The target is a methylated-DNA-protein-cysteine methyltransferase related protein from an unclassified Pseudoxanthomonas.

Target sequence: MAQDLSTPESRAQAILSAIRAVPAGQVAGYGEIARRAGLPGRARLVAQVLRKYGAPDLPWYRILLSSGQIAFPEGSKGYREQSQRLRAEGVKVVKGKVIGQKAAPSVDEQIWGPG

Starting nanobody, numbered sequentially along the chain: QVQLVESGGGLVQAGGSLRLSCAASGRINENYAMGWFRQAPGKERDIVAAINWSGDNTYYADSVKGRFTISRDNAKNTVYLQMNSLKPEDTAVYYCNARSKDWERDDGLESWGQGTQVTVSS

Predicted complex (target, then binder):
């Protein structure tokens, strides 16, 4: 079925589905998730959906800022947890930045692009 | 805080042109990229175009490539959207947007304008 994005609930479901589709050992930027959900340029909405609809089985920790940085500020509990979970899946994290990952650039990545 | 004020919207016939302007004020600096989004009735707000501070990196939605051009004048803190060959499908409220690096983490690092209506009649 074609995804209907006309309601807040349908947009949230599209975003959650895109997040759940990120495999273990891989990461995606908020902007990339938004593009995959049919909402290019709406990376803030992805962050809002994660805060509102987050669940323990959702791989929230695989989602990065468009810069490639971990979403939580350095020194926070969230930063440590996201770092730990990513490393447990074989993802290399150095000073809050995920390295060695290949990804097609989103709009935000094209404009501010991770290296 | 960055404030954005759009202008240049209006009613135009299909095939016509409009130039939108967005003046930015406040703490705007080289960490800010700017862009245009649009929202048609009953639709989600969609990106149209974006440009980084230096102007050397731009993005266009496929639906507007070849017809729309984004540019910026950093001396005036203003971004422009030149819209040519307008179609009825381009009818929407157009919103200016500014985003600083790591804007996803902090609401204060993204700003939206109030929007300007563009109506393209056949």
């Amino acid at each position: 079925m074609a995804q209907d994005l006309s309601t807040p609930e349908s947009r949230a479901q599209a975003i959650l589905s895109a997040i759940r589709a990120v495999p273990a050992g891989q990461v995606a930027g908020y902007g990339e998730i938004a593009r995959r959900a049919g909402l290019p340029g709406r990376a803030r909405l992805v962050a809002q959906v994660l805060r509102k609809y987050g669940a323990p089985d959702l791989p929230w920790y695989r989602i990065l800022l468009s810069s490639g940085q971990i979403a939580f500020p350095e020194g926070s509990k969230g930063y440590r947890e996201q770092s730990q979970r990513l490393r447990a899946e074989g993802v290399k994290v150095v000073k809050g930045k995920v390295i060695g990952q290949k990804a097609a650039p989103s709009v935000d990545e094209q404009i501010w692009g991770p290296g | 805080q960055v404030q954005l004020v759009e202008s240049g919207g209006g009613l135009v016939q299909a095939g016509g042109s409009l130039r939108l302007s967005c003046a930015a004020s406040g703490r705007i600096n080289e960490n800010y990229a700017m862009g245009w989004f649009r929202q048609a009735p009953g639709k989600e707000r969609d990106i149209v175009a974006a440009i980084n501070w230096s102007g050397d990196n731009t993005y266009y939605a496929d639906s507007v490539k070849g017809r729309f051009t984004i540019s910026r004048d950093n001396a005036k803190n203003t971004v422009y959207l030149q819209m040519n060959s307008l179609k009825p499908e381009d009818t929407a409220v157009y919103y200016c947007n500014a985003r600083s690096k790591d804007w996803e983490r902090d609401d204060g690092l993204e700003s939206w304008g109030q929007g300007t209506q563009v109506t393209v009649s056949s």

All structures and binding effects here are inferred by computation, not observed in experiments.

The first candidate introduces S100W into the nanobody's CDR3. The starting design has no reliable placement on the target, so S100 has no known partners. What happens to binding? Predicted binding decreases. The tryptophan variant cannot be placed reliably either, leaving no contacts to explain the drop.

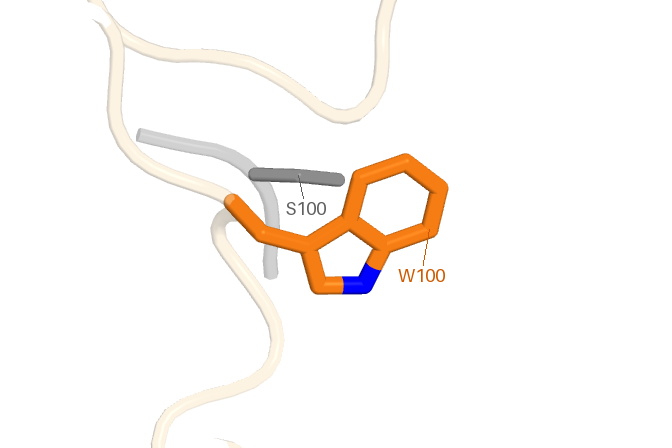
S100W with the old binder laid onto the new pose, the old side chain gray and the new one orange; target residues, blue in these close-ups, are too distant to appear. The close-ups each come from a single predicted structure, whose polar contacts are dashed; the text follows the consensus of the predictions, so the two can differ.

Would ordering W103K, which trades a CDR3 aromatic with no assignable contacts for a flexible cation, give a better binder? No, it is predicted to be worse. The binding mode remains uncertain, so the cause is unclear, and the starting sequence remains the working design.

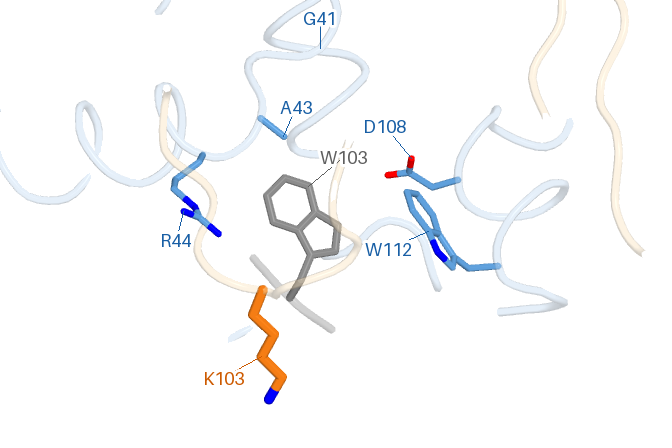
W103K beside target residues G41, A43, R44, D108 and W112.

If E110D, which shortens a CDR3 acid whose partners are also unknown, were the only difference, would binding remain the same? No, it is expected to decrease. Again there is no trustworthy complex from which to read a reason.

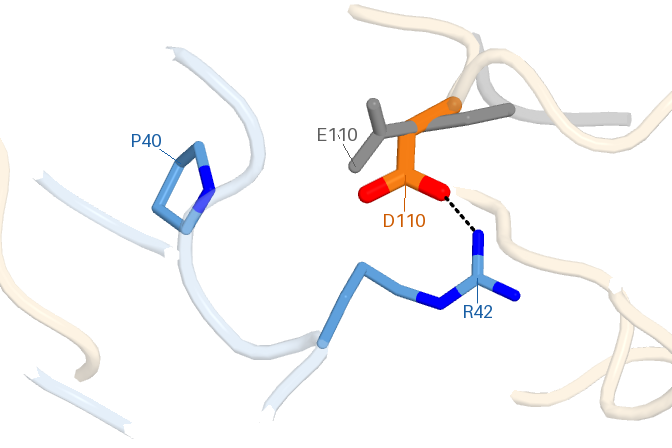
E110D near target P40 and R42, with the old binder laid onto the new pose.

D106L replaces another CDR3 acid without assignable contacts, this time with a hydrophobic residue of similar size. Does this candidate retain less affinity than the working design? No, it is predicted to hold far more. A defined complex emerges, with L106 resting against A47, Q48 and R51 on a target helix. Leucine probably suits the alanine methyl group and the aliphatic stems of the other side chains, whereas aspartate would be costly to strip of water. D106L is carried forward into the working design.

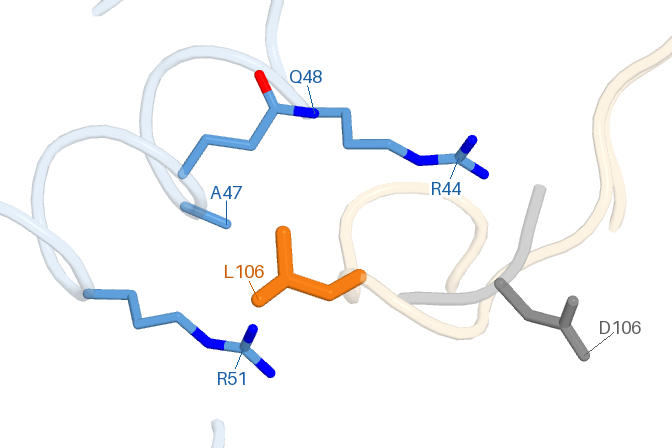
D106L with target R44, A47, Q48 and R51, the old binder laid onto the new pose.

In this complex, Y59 of CDR2 lies against the target's S106, V107 and Q110, at the start of another helix. What does introducing Y59K do to binding? Modelled binding falls sharply, and the nanobody no longer docks convincingly. The broad tyrosine ring likely covers this patch in a way that a thin, charged lysine cannot.

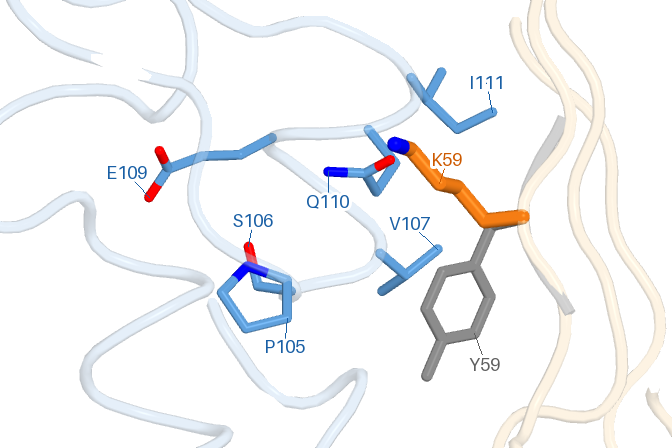
Y59K laid onto the earlier pose, near target S106, V107, Q110 and I111.

R105 in CDR3 touches target L65 and hydrogen bonds to the backbone of target A71, while its own backbone bonds to target R44. Would R105G make a better binder? No, the prediction is for a much worse one, with no dependable binding mode. Glycine could in principle keep the backbone bond, but it has no side chain to reach L65 or A71, and its flexibility may loosen the loop.

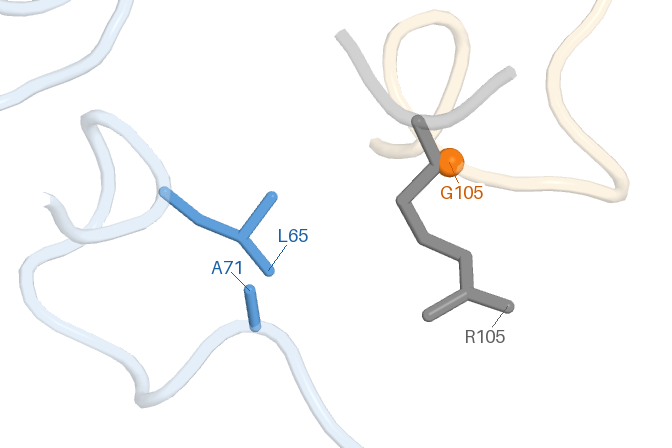
R105G laid onto the earlier pose, with target L65 and A71.

W103 now has identifiable partners: it sits against target A43 and R44, hydrogen bonds to target D108, and bonds through its backbone to R44. With W103N as the only change, would binding stay the same? No, it is predicted to drop steeply, and the placement becomes uncertain. Asparagine can donate a hydrogen bond but lacks the reach and flat surface of an indole. Together with the earlier lysine result, this suggests that the large ring matters.

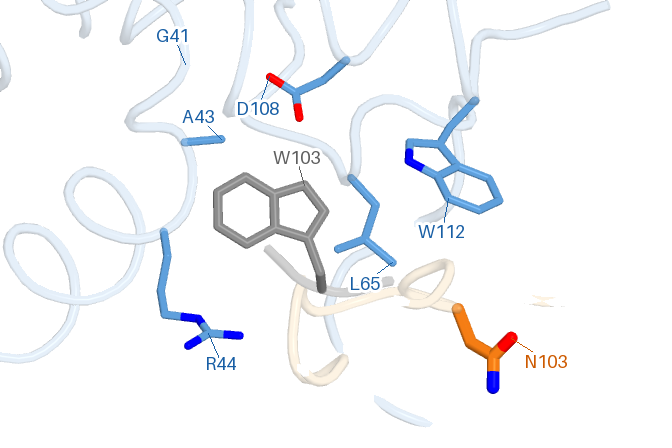
W103N laid onto the earlier pose, among target A43, R44, D108 and W112.

Next in CDR3, E104 nestles among target Y30, A43, L65 and S66. It hydrogen bonds to S66 and to the backbones of G31 and S66, though it also lies near the like charge of target D108. Does the E104D variant retain less affinity? Yes, far less by prediction, and it has no well-defined position on the target. The charge is unchanged, so length is the likely issue: with one methylene fewer, the carboxylate may fall short of its partners.

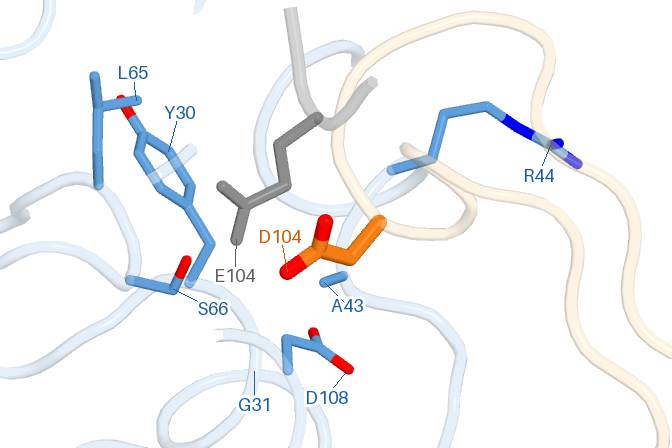
E104D with target Y30, G31, A43, L65, S66 and D108.

A33 in CDR1 contacts the target's W112. What happens to binding if A33W is introduced? Computed binding decreases greatly, and the complex can no longer be modelled with confidence. Two tryptophans can stack well, but a site where a methyl group already reaches the target probably has no room for another ring system.

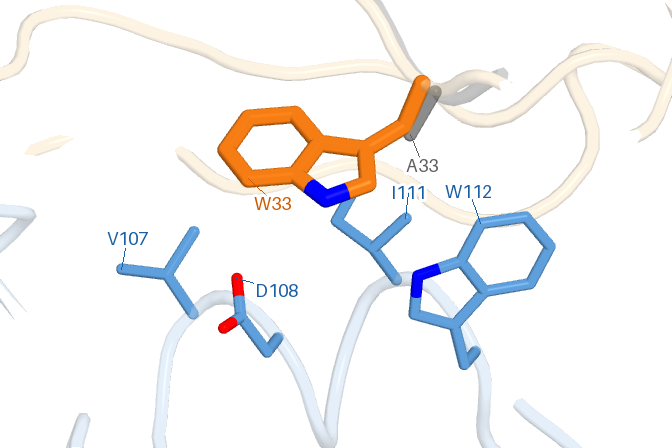
A33W near target V107, D108, I111 and W112.

T58 in CDR2 only grazes target Q110 and I111. Would ordering T58E improve on the working design? No, it gives a worse predicted binder. E58 makes the same marginal contact. Elsewhere, the nanobody's framework residue E44 gains contact with target R11, but its E104 loses the bond to the target's G31 backbone and the packing against L65 and S66. A small shift of the whole nanobody may be responsible, weakening a more valuable site.

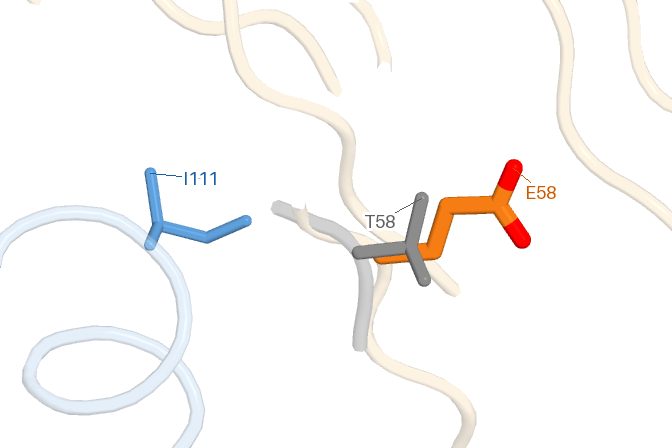
T58E beside target I111.

The nanobody's I51, also in CDR2, just brushes target I111. If I51L were the sole difference, would binding be unchanged? No, it is expected to decrease. Leucine brushes I111 too, but the nanobody's Y59 loses touch with target S106, and its E104 with target L65. Moving the side chain's branch point may alter how CDR2 is supported, with effects that spread across the interface.

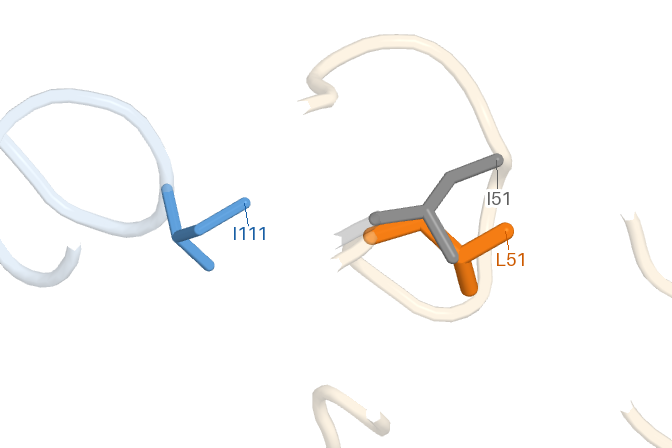
I51L beside target I111.

N57 in CDR2 leans on target I111, near the end of its helix. Does the N57R candidate retain less affinity? No, it is predicted to hold more. R57 keeps that contact and adds hydrogen bonds to the backbones of target I111, G113 and G115. Backbone carbonyls are typically exposed where a helix gives way to a loop, and arginine's length and multiple donors likely let it reach them where asparagine cannot. N57R joins D106L in the working design.

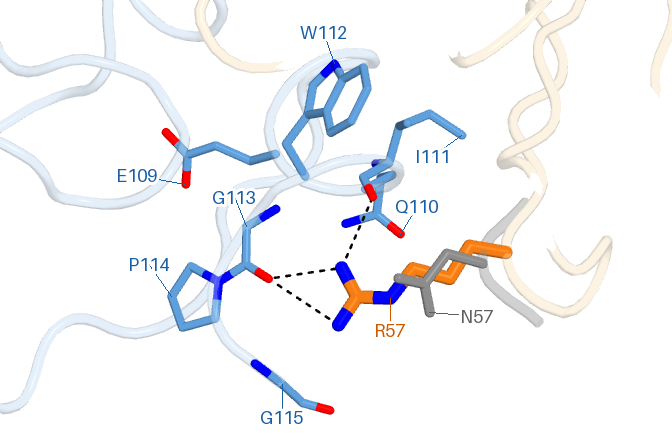
N57R alongside target I111, W112, G113, P114 and G115.

K101 in CDR3 rests against target W112. How does binding respond to K101R? Predicted binding decreases sharply. R101 still rests against W112 and keeps the positive charge, so the contacts do not explain the loss. The bulkier guanidinium group may fit less well, but that is conjecture.

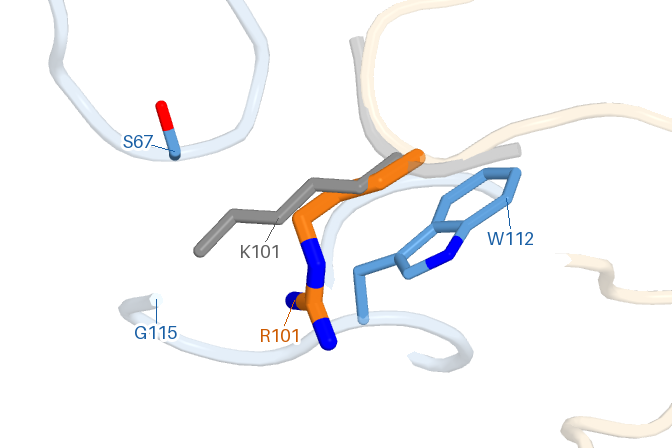
K101R with target S67, W112 and G115.

The nanobody's G108, in CDR3, uses its backbone to hydrogen bond with target R44. Would G108P be a better binder? No, it is modelled as far worse, with no credible docking. Proline has no amide hydrogen and cannot adopt many of the backbone angles open to glycine, so it probably distorts the stretch of loop that meets R44.

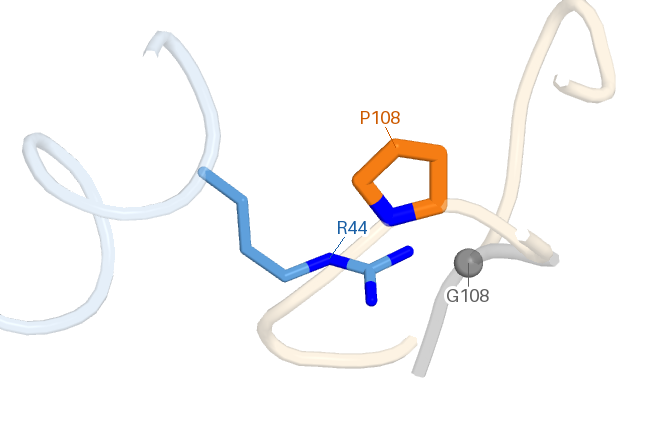
G108P laid onto the earlier pose, beside target R44.

E104K reverses the charge of the CDR3 glutamate that bonds to target G31 and S66 while sitting near acidic target D108. Would binding stay the same with this mutation alone? No, it is predicted to fall a long way, and the binding mode is lost. Lysine would remove the repulsion from D108, but it cannot accept hydrogen bonds as a carboxylate does. The aspartate and lysine results together suggest that this site needs an acceptor at glutamate's reach.

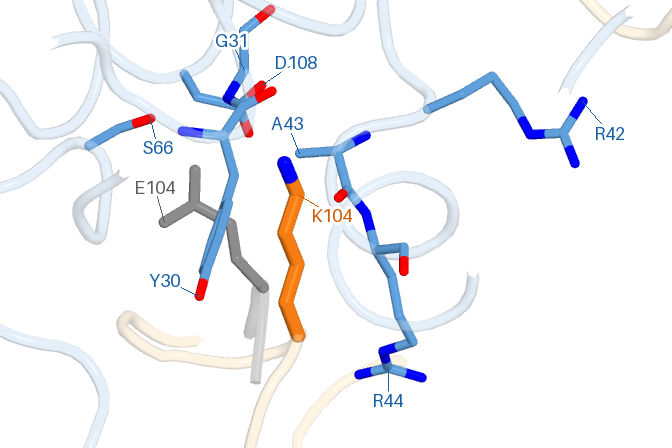
E104K laid onto the earlier pose, among target Y30, G31, S66 and D108.

In the working design, E110 of CDR3 forms a salt bridge with target R44. Does E110D, made in this background, retain less affinity? Yes, the computed affinity is much lower. D110 keeps only a glancing contact with R44, and the salt bridge is gone. The shorter acid apparently cannot span the gap. The same mutation also hurt the starting design, although no contacts could be assigned there.

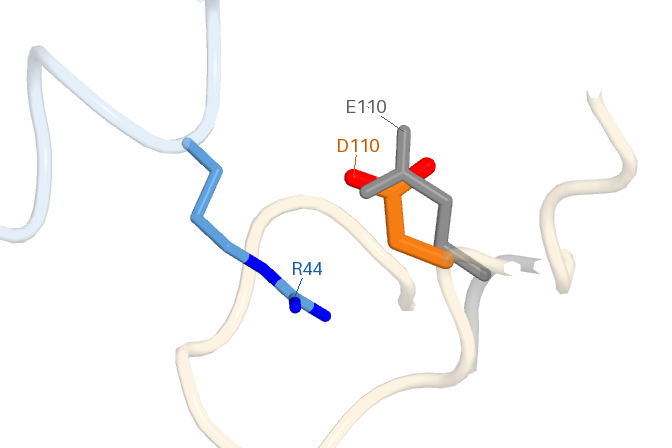
E110D beside target R44.

R99 in CDR3 hydrogen bonds to the backbone of G41 in a target loop. What happens to binding with R99L? Predicted binding drops heavily, and the nanobody's position becomes unreliable. Leucine's side chain cannot donate a hydrogen bond, so the likely cost is the loss of this link to the target.

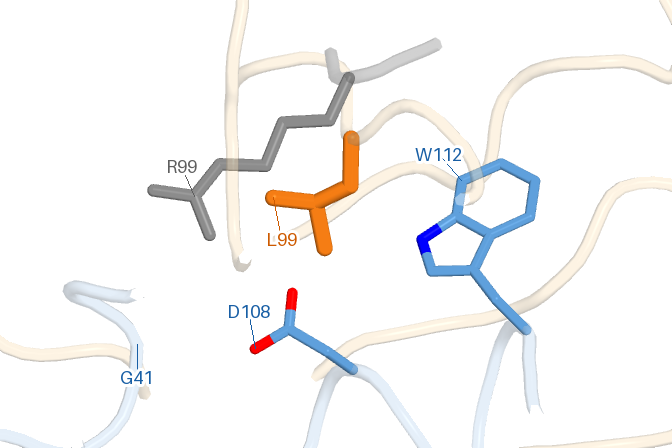
R99L laid onto the earlier pose, with target G41, D108 and W112.

The best design overall is therefore N57R + D106L. It is predicted to bind far better than the starting nanobody, with an interface modelled at moderate confidence.

Final sequence: QVQLVESGGGLVQAGGSLRLSCAASGRINENYAMGWFRQAPGKERDIVAAINWSGDRTYYADSVKGRFTISRDNAKNTVYLQMNSLKPEDTAVYYCNARSKDWERLDGLESWGQGTQVTVSS

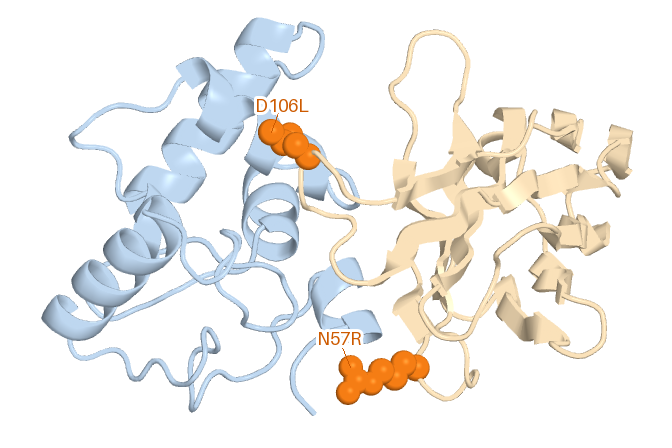
The final complex, with the target pale blue, the binder pale orange and the side chains changed by N57R + D106L shown as orange spheres.

The predictions favor a binder whose CDR3 carries much of the interface. They favor leucine over aspartate at binder position 106, against the target's A47, Q48 and R51. Around target R44, they favor a large aromatic at 103, a flexible glycine at 108 and a full-length glutamate at 110. Binder position 104 needs glutamate to reach target G31 and S66, even with D108 nearby. Long hydrogen-bond donors suit positions 99 and 105, where arginines meet the target backbone at G41 and A71.

The other main patch is the target's V107 to W112 helix and its flanking loops. Here the predictions favor the binder's tyrosine at 59, an arginine at 57 for the exposed backbone, and a small residue at 33 and lysine at 101 against W112. Framework residues also take part in the model, with F37 and I47 against target G41 and E44 forming salt bridges to target R11 and R42, though no candidate tests them.

The changes to avoid, by these predictions, are shortening the acids at 104 and 110, removing the aromatic rings or backbone-binding arginines, crowding position 33 and putting proline at 108. Even similar side chains at 51 and 101, or a new charge at peripheral position 58, are expected to cost affinity.